# Reviewing a helical minibinder against centromere protein S

The starting design was a 94-residue minibinder of four helices, modelled against a largely helical site on tetrapod centromere protein S.

Target: MEEEAETEEQQRFSYQQRLKAAVHYTVGCLCEEVALDKEMQFSKQTIAAISELTFRQCENFAKDLEMFARHAKRTTINTEDVKLLARRSNSLLKYITDKSEEIAQINLERKAQKKKKSEDGSKNSRQPAEAGVVESEN

Starting design: DNDDDAEELIVLGLLFGVAVVSGDEEEAEELLEEIEEVLGPGSSITKILMSGFREAREIEKENKDDSSSSRYVLIYLFALLFLLIFVFKFKKNN

Computed backbone of the complex, before any changes:
Amino acid sequence: MEEEAETEEQQRFSYQQRLKAAVHYTVGCLCEEVALDKEMQFSKQTIAAISELTFRQCENFAKDLEMFARHAKRTTINTEDVKLLARRSNSLLKYITDKSEEIAQINLERKAQKKKKSEDGSKNSRQPAEAGVVESEN
Amino acid sequence: DNDDDAEELIVLGLLFGVAVVSGDEEEAEELLEEIEEVLGPGSSITKILMSGFREAREIEKENKDDSSSSRYVLIYLFALLFLLIFVFKFKKNN
């Protein structure tokens, strides 16, 4: 009942369990949709196995991204780390690069449009480069 | 073949994960809208997955001061992405 101060390890464990529960719930929902569509059933054990395997594989991907960022002496994961994750697929690398540039261009245009409304004059290209990709210089 | 849509979803999901943990809310929203558009917003599977993606953003906001929380948010986002690709390919092949 009372709110206890949790240790750092207890907070991390609670957070992990919350996320594992979210993955398990989502797997259950998706399995139910597939079961209805394909007229089949998934046992609780099958859903649990899928959930555990999915979580474990994605944990490995996240740890790789953290390692790539840390090797680059950053504390924040960015698009360059995603490119390293996909380094063996030229098609994924191209898609990652093209989409990232597209989104950056859209955000740049949105910011420039807001400045045009307030300045009403000649506009210099003054965009925050890599906004939201690099947060700190640790 | 049909792998172009799957590759697009993979890329959008990965970039969404980066935007979320970077705190770039505008980029995250743009990517989320594109993911929903590719999935087709009318299906229950899309609604389930989009709800999951939005939840991950909220979890990151609650824990942005804890760098280890970004790991678990990424795990959840990648799990949603993996499941998304699996369901997407499963439905298209049948």
């Amino acid at each position: 009942m009372e709110e206890e101060a949790e240790t750092e390890e207890q907070q991390r464990f609670s957070y992990q369990q919350r996320l594992k529960a979210a993955v398990h719930y989502t797997v259950g929902c998706l399995c139910e949709e597939v079961a209805l569509d394909k007229e089949m059933q998934f046992s609780k054990q099958t859903i649990a196995a899928i959930s555990e395997l999915t979580f474990r594989q994605c944990e490995n991907f996240a740890k790789d991204l953290e390692m790539f960022a840390r090797h680059a002496k950053r504390t924040t994961i960015n698009t360059e780390d995603v490119k390293l994750l996909a380094r063996r697929s030229n098609s994924l690398l191209k898609y990652i690069t093209d989409k990232s540039e597209e989104i950056a261009q859209i955000n740049l245009e949105r910011k420039a449009q807001k400045k045009k409304k307030s300045e009403d004059g000649s506009k210099n290209s003054r965009q925050p480069a890599e906004a939201g990709v690099v947060e700190s210089e640790n | 073949d049909n792998d172009d849509d799957a590759e697009e979803l993979i890329v959008l999901g990965l970039l969404f994960g980066v935007a979320v943990v970077s705190g770039d809310e505008e980029e995250a929203e743009e990517l989320l809208e594109e993911i929903e558009e590719v999935l087709g917003p009318g299906s229950s599977i899309t609604k389930i997955l989009m709800s999951g993606f939005r939840e991950a953003r909220e979890i990151e906001k609650e824990n942005k001061d804890d760098s280890s929380s970004s790991r678990y948010v990424l795990i959840y986002l990648f799990a949603l992405l993996f499941l998304l690709i699996f369901v997407f390919k499963f439905k298209k092949n049948n």

Binder helix 1 lay against target Ile77, Val82 and the stretch from Ser91 to Lys99, while helix 2 offered acidic side chains to target Lys99 and Arg110. Helix 3 touched target Tyr15, Leu30 and Glu33. Helix 4 ran along a mostly nonpolar surface including target Leu19, Val23, Leu30, Cys58 and Phe61.

All structures and effects described here are model predictions, untested by experiment. Each mutant was made from, and compared with, the best design so far, called the working design.

## 1. Binder positions 18 and 75

With isoleucine in place of Val18 and tyrosine in place of Ile75, the mutant underperformed the starting design in silico. Ile18 kept target Ile77 and Asn78 and added Val82. Tyr75, however, found no stable partner where isoleucine had rested on target Phe55, Cys58 and Glu59, suggesting that the ring fitted poorly.

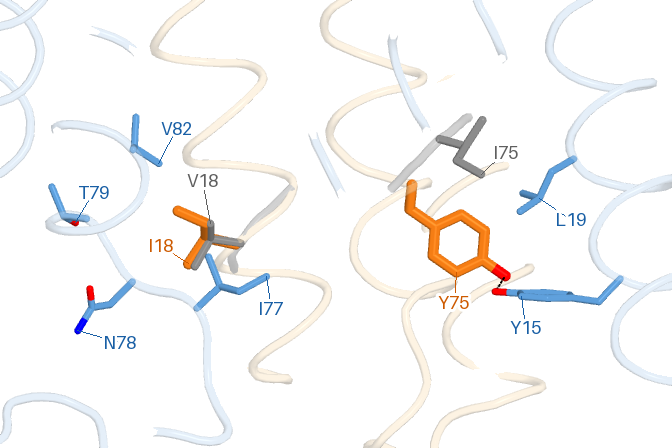
Binder Ile18 and Tyr75 (orange) and the overlaid old side chains (gray), with target residues (blue) including Leu19, Ile77 and Val82. Dashes in these pictures mark polar contacts in a single prediction; the description keeps to bonds found in a majority of the models.

## 2. Binder positions 18 and 26

Tyrosine in place of Val18, with arginine in place of Glu26, underperformed badly in silico. The complex could not be modelled with confidence. Tyrosine may have crowded target Ile77 and Asn78, while arginine put a positive charge where glutamate had paired with target Arg110.

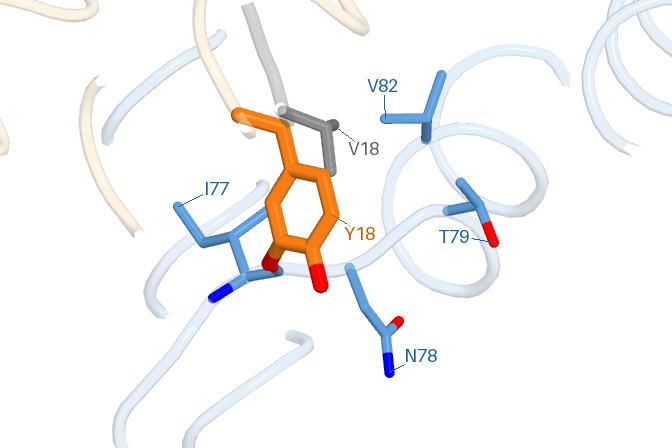
Tyrosine in place of binder Val18, with target Ile77, Asn78 and Val82.

## 3. Binder positions 11 and 12

Serine in place of Val11 and aspartate in place of Leu12 outperformed the starting design in silico. Ser11 retained target Tyr95 and Ile96 but released Lys99. Asp12 added a salt bridge to that lysine, which leucine had only leaned against, and binder Glu8 formed another. Better charge pairing was a likely explanation, and this mutant became the working design.

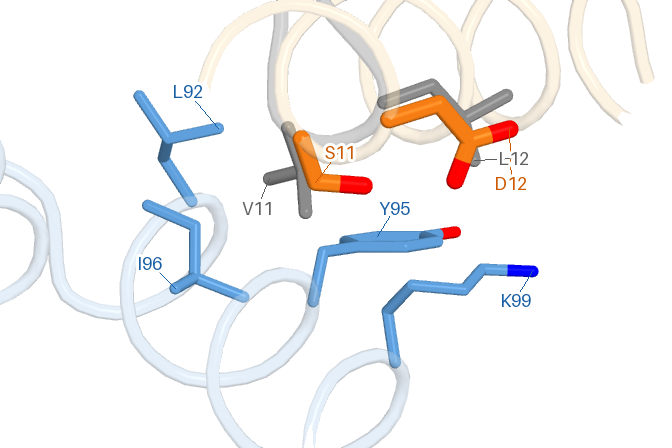
Serine and aspartate at binder positions 11 and 12, with target Tyr95, Ile96 and Lys99.

## 4. Binder positions 14 and 18

The mutant carrying alanine in place of Leu14 and glutamine in place of Val18 underperformed in silico. Gln18 hydrogen-bonded to the backbone of target Ile77 and reached Thr79, but Ala14 only grazed target Val82. The new polar contact may not have repaid the loss of leucine's nonpolar cover.

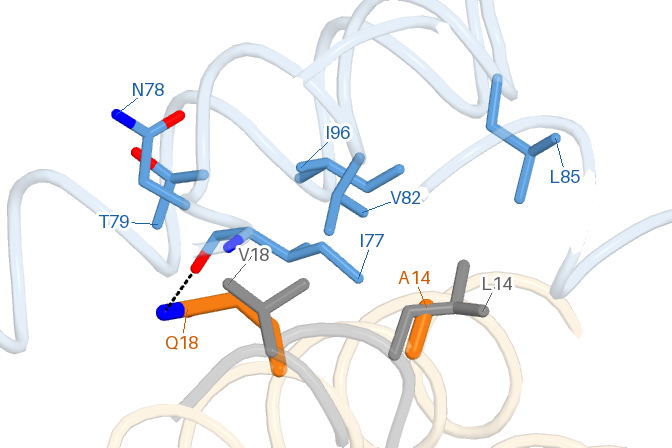
Alanine and glutamine at binder positions 14 and 18, with target Ile77, Thr79 and Val82.

## 5. Binder positions 30 and 80

Lysine in place of Glu30, alongside serine in place of Leu80, underperformed the working design in silico. The charge reversal removed a salt bridge to target Arg110 and most contact with Ile106. This seemed the likelier cost, since Ser80 gave up only a marginal contact with target Thr26.

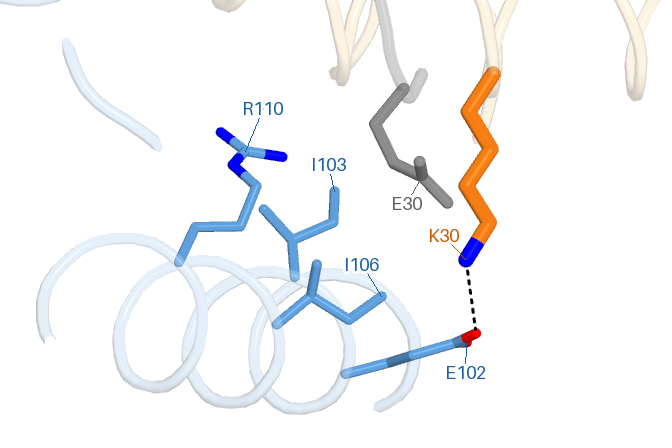
Lysine in place of binder Glu30, with target Ile106 and Arg110.

## 6. Binder positions 8 and 14

With aspartate in place of Glu8 and proline in place of Leu14, the design underperformed severely in silico. No reliable binding arrangement emerged. Proline lacks the backbone hydrogen that a helix needs and may have distorted helix 1 beside target Val82. Aspartate also shortened a side chain that had paired with target Lys99.

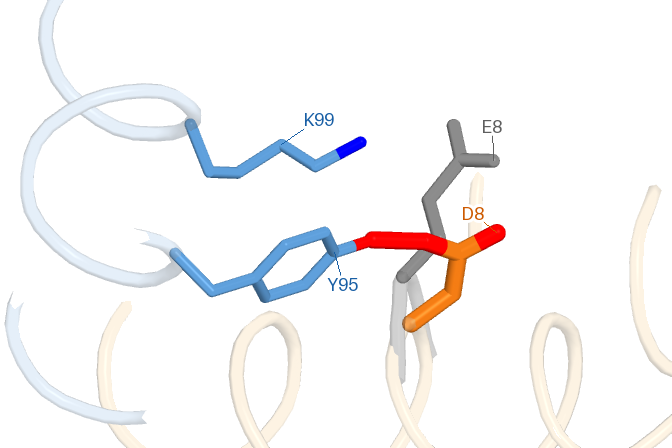
Aspartate in place of binder Glu8, with target Tyr95 and Lys99.

## 7. Binder positions 27 and 90

Threonine in place of Glu27 and isoleucine in place of Phe90 roughly matched the working design in silico. Thr27 preserved the contact with target Ile103. Ile90 lost phenylalanine's hold on target Val34 and Lys38, hinting that this outlying contact was dispensable. Neither change was kept at this step.

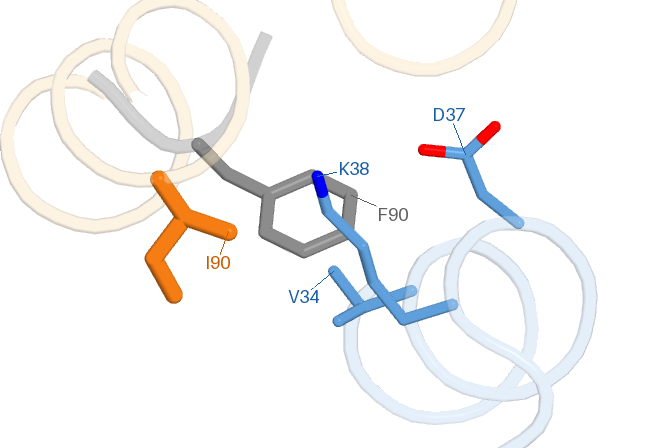
Isoleucine in place of binder Phe90, with target Val34, Asp37 and Lys38.

## 8. Binder positions 78 and 87

The mutant with leucine in place of Phe78 and serine in place of Val87 outperformed the working design in silico. Leu78 kept target Cys58 and Phe61 and exchanged Leu65 for Ala62, while Ser87 largely withdrew from target Leu30. Binder Leu74 and Ala79 gained contacts with target Ile77 and Cys58 respectively, so helix 4 may have settled more snugly. Both changes were carried forward.

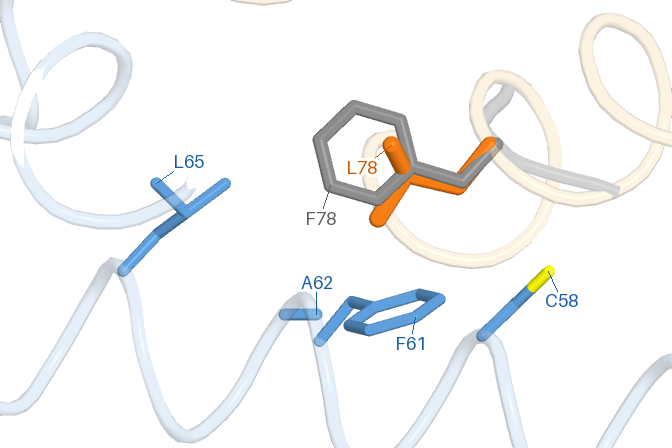
Leucine in place of binder Phe78, with target Cys58, Phe61, Ala62 and Leu65.

## 9. Binder positions 45 and 78

Serine in place of Ile45, paired with valine in place of Leu78, underperformed by a wide margin in silico. Ser45 added a side-chain hydrogen bond to target Glu33 but left Cys29 and Leu30. Val78 no longer held target Cys58, Phe61 or Ala62. Both shorter side chains surrendered nonpolar packing, so either could have contributed.

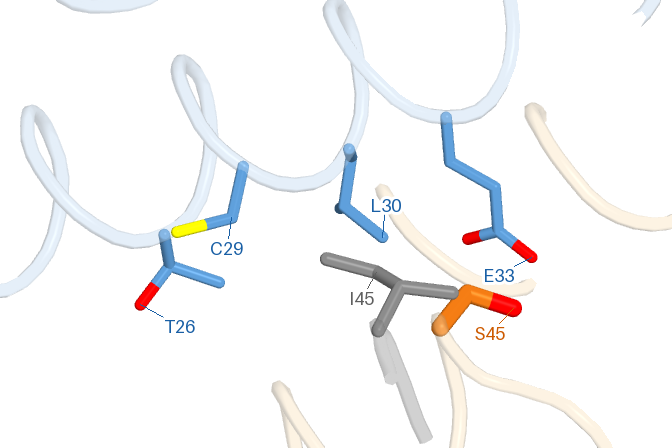
Serine in place of binder Ile45, with target Cys29, Leu30 and Glu33.

## 10. Binder positions 72 and 78

Phenylalanine in place of Tyr72 and lysine in place of Leu78 greatly underperformed in silico. Phe72 kept tyrosine's contacts with target Arg12, Tyr15, Gln16 and Leu19. Suspicion therefore fell on Lys78, which lost target Ala62 and brought a charge against nonpolar Cys58 and Phe61.

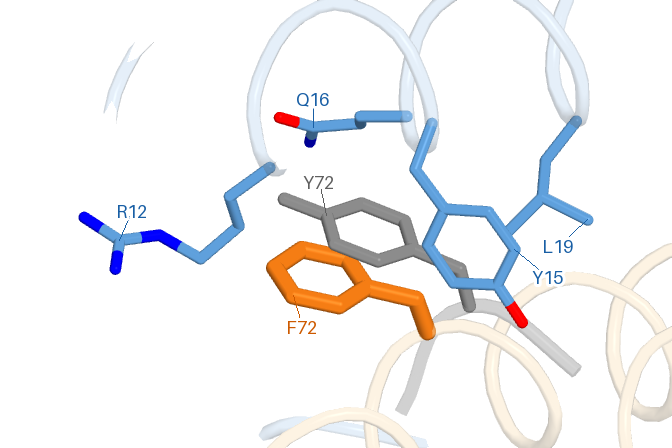
Phenylalanine in place of binder Tyr72, with target Arg12, Tyr15, Gln16 and Leu19.

## 11. Binder positions 71 and 76

Given glutamine in place of Arg71 and lysine in place of Tyr76, the mutant underperformed heavily in silico. Neutral Gln71 still touched target Glu66 but could not form the salt bridge. Lys76 retained target Leu19 while losing Ala22 and Val23, a nonpolar patch that a broad ring probably covered better.

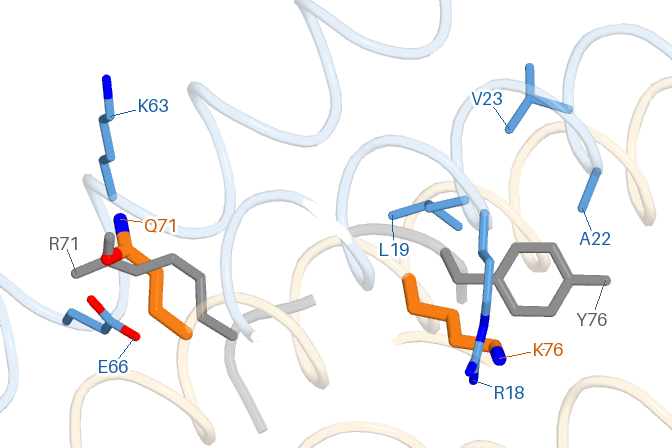
Glutamine and lysine at binder positions 71 and 76, with target Leu19, Ala22, Val23 and Glu66.

## 12. Binder positions 15 and 72

Tyrosine in place of Leu15, with leucine in place of Tyr72, came out about level with the working design in silico. Tyr15 of the binder added target Val82, Ile96 and Ile103 to leucine's contacts and hydrogen-bonded to the Ile96 backbone. Leu72 lost target Arg12 and Leu19, and binder Glu8 parted from target Lys99. Gains and losses may have cancelled, and the mutant was set aside.

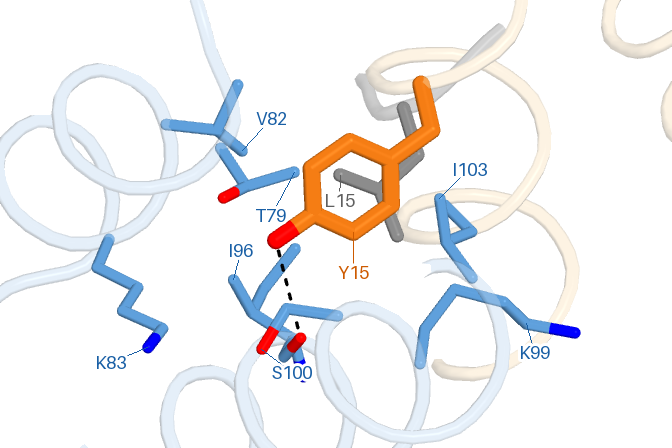
Tyrosine in place of binder Leu15, with target Thr79, Val82, Ile96 and Ile103.

## 13. Binder positions 14 and 90

Glutamate in place of Leu14 and methionine in place of Phe90 underperformed sharply in silico. Met90 kept target Val34 and made a backbone hydrogen bond to Lys38. Glu14 still lay against target Val82, but now set a charge on a nonpolar side chain. That mismatch was the more plausible cause, given the earlier tolerance at binder position 90.

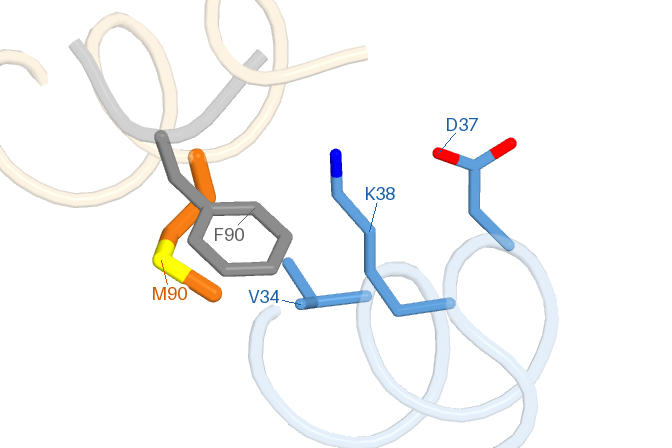
Methionine in place of binder Phe90, with target Val34, Asp37 and Lys38.

## 14. Binder positions 11 and 90

The mutant with tyrosine in place of Ser11 and leucine in place of Phe90 underperformed drastically in silico. Its position on the target was too uncertain to yield contacts. Valine and serine had both fitted against target Tyr95 and Ile96, so tyrosine may have been too large, though the loss of phenylalanine beside target Val34 could have contributed.

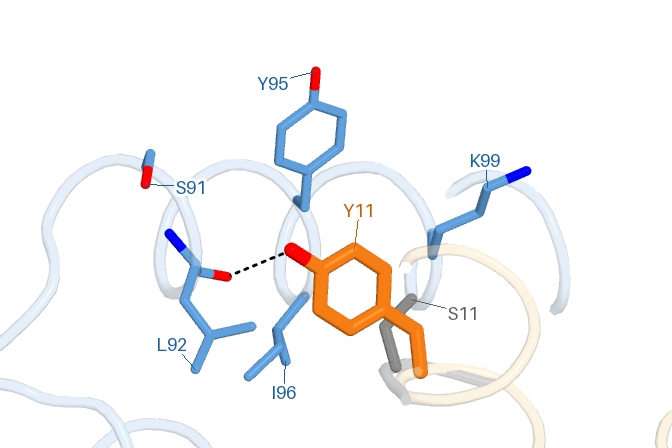
Tyrosine in place of binder Ser11, with target Tyr95, Ile96 and Lys99.

## 15. Binder positions 79 and 83

Tryptophan in place of Ala79 and alanine in place of Leu83 made little difference in silico. Trp79 kept target Val23 and Cys58, reached Thr26 and Val27, and hydrogen-bonded to Thr54. Ala83 vacated target Thr26 and Val27 and only brushed Leu30. Bulk had apparently shifted by a helical turn to cover similar ground. The working design stayed unchanged.

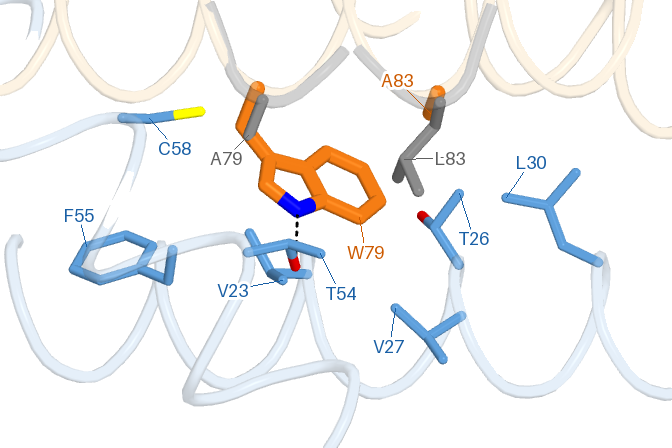
Tryptophan and alanine at binder positions 79 and 83, with target Val23, Thr26, Val27 and Thr54.

## 16. Binder positions 27 and 44

With threonine in place of Glu27 and lysine in place of Ser44, the mutant outperformed the working design in silico. Thr27 kept target Ile103 but lost glutamate's hydrogen bond to Asn107. Lys44 had no lasting partner, where serine had grazed target Glu33. These contacts did not explain the gain. Both changes entered the working design.

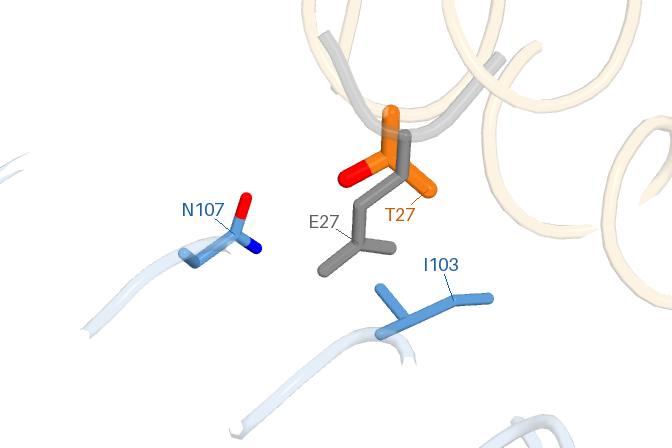
Threonine in place of binder Glu27, with target Ile103 and Asn107.

## 17. Binder positions 71 and 78

Lysine in place of Arg71, together with alanine in place of Leu78, underperformed in silico. Despite its charge, Lys71 touched target Glu66 without keeping the salt bridge, perhaps for want of arginine's reach. Ala78 retained target Cys58 but lost Phe61 and Ala62, probably leaving that patch underfilled.

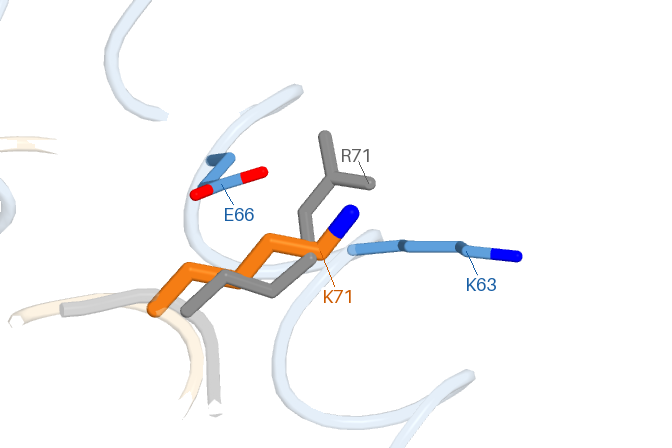
Lysine in place of binder Arg71, with target Lys63 and Glu66.

## 18. Binder positions 15 and 30

Aspartate in place of both Leu15 and Glu30 underperformed by a large margin in silico. The model gave no trustworthy arrangement of the complex. Asp15 would have put a charge where leucine had fitted among target Thr79, Lys99 and Ser100, and Asp30 may have been too short to reach target Arg110.

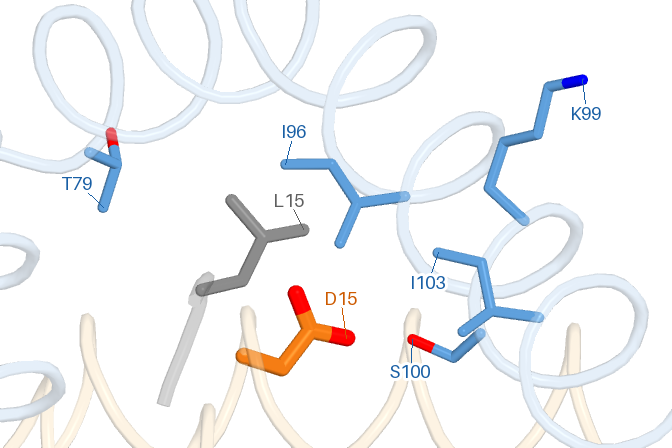
Aspartate in place of binder Leu15, with target Thr79, Ile96, Lys99 and Ser100.

## The final design and the target's preferences

Mutant 16 was the best overall, far outperforming the starting design in silico with a confidently predicted interface. It differed from the start at Ser11, Asp12, Thr27, Lys44, Leu78 and Ser87.

Final design: DNDDDAEELISDGLLFGVAVVSGDEETAEELLEEIEEVLGPGSKITKILMSGFREAREIEKENKDDSSSSRYVLIYLLALLFLLIFSFKFKKNN

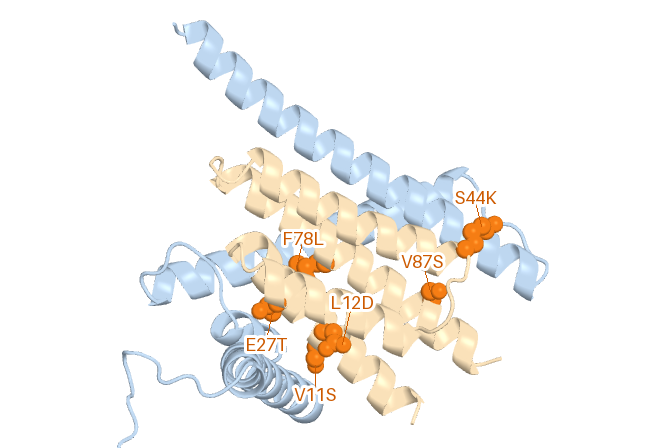
The final complex, with the target pale blue, the binder pale orange and the changed side chains as orange spheres.

Because changes came in pairs, preferences at single positions were inferences. On helix 4, the predictions favored leucine at binder position 78 against target Cys58 and Phe61, isoleucine at 75 beside target Phe55, tyrosine at 76 over target Leu19 and Val23, and arginine at 71 opposite target Glu66. Bulk could sit at either binder position 79 or 83. On helix 3, they favored isoleucine at 45 against target Leu30.

On helices 1 and 2, the predictions favored a small side chain at binder position 11, leucine at 14 against target Val82, leucine or tyrosine at 15, and valine at 18 beside target Ile77. Acidic residues suited binder position 12, facing target Lys99, and position 30, where glutamate met target Arg110.

The predictions argued against charges at binder positions 14, 15, 76 and 78, proline within helix 1, tyrosine at 11, 18 or 75, and shrinking the nonpolar side chains at 14 or 45, or going smaller than leucine at 78.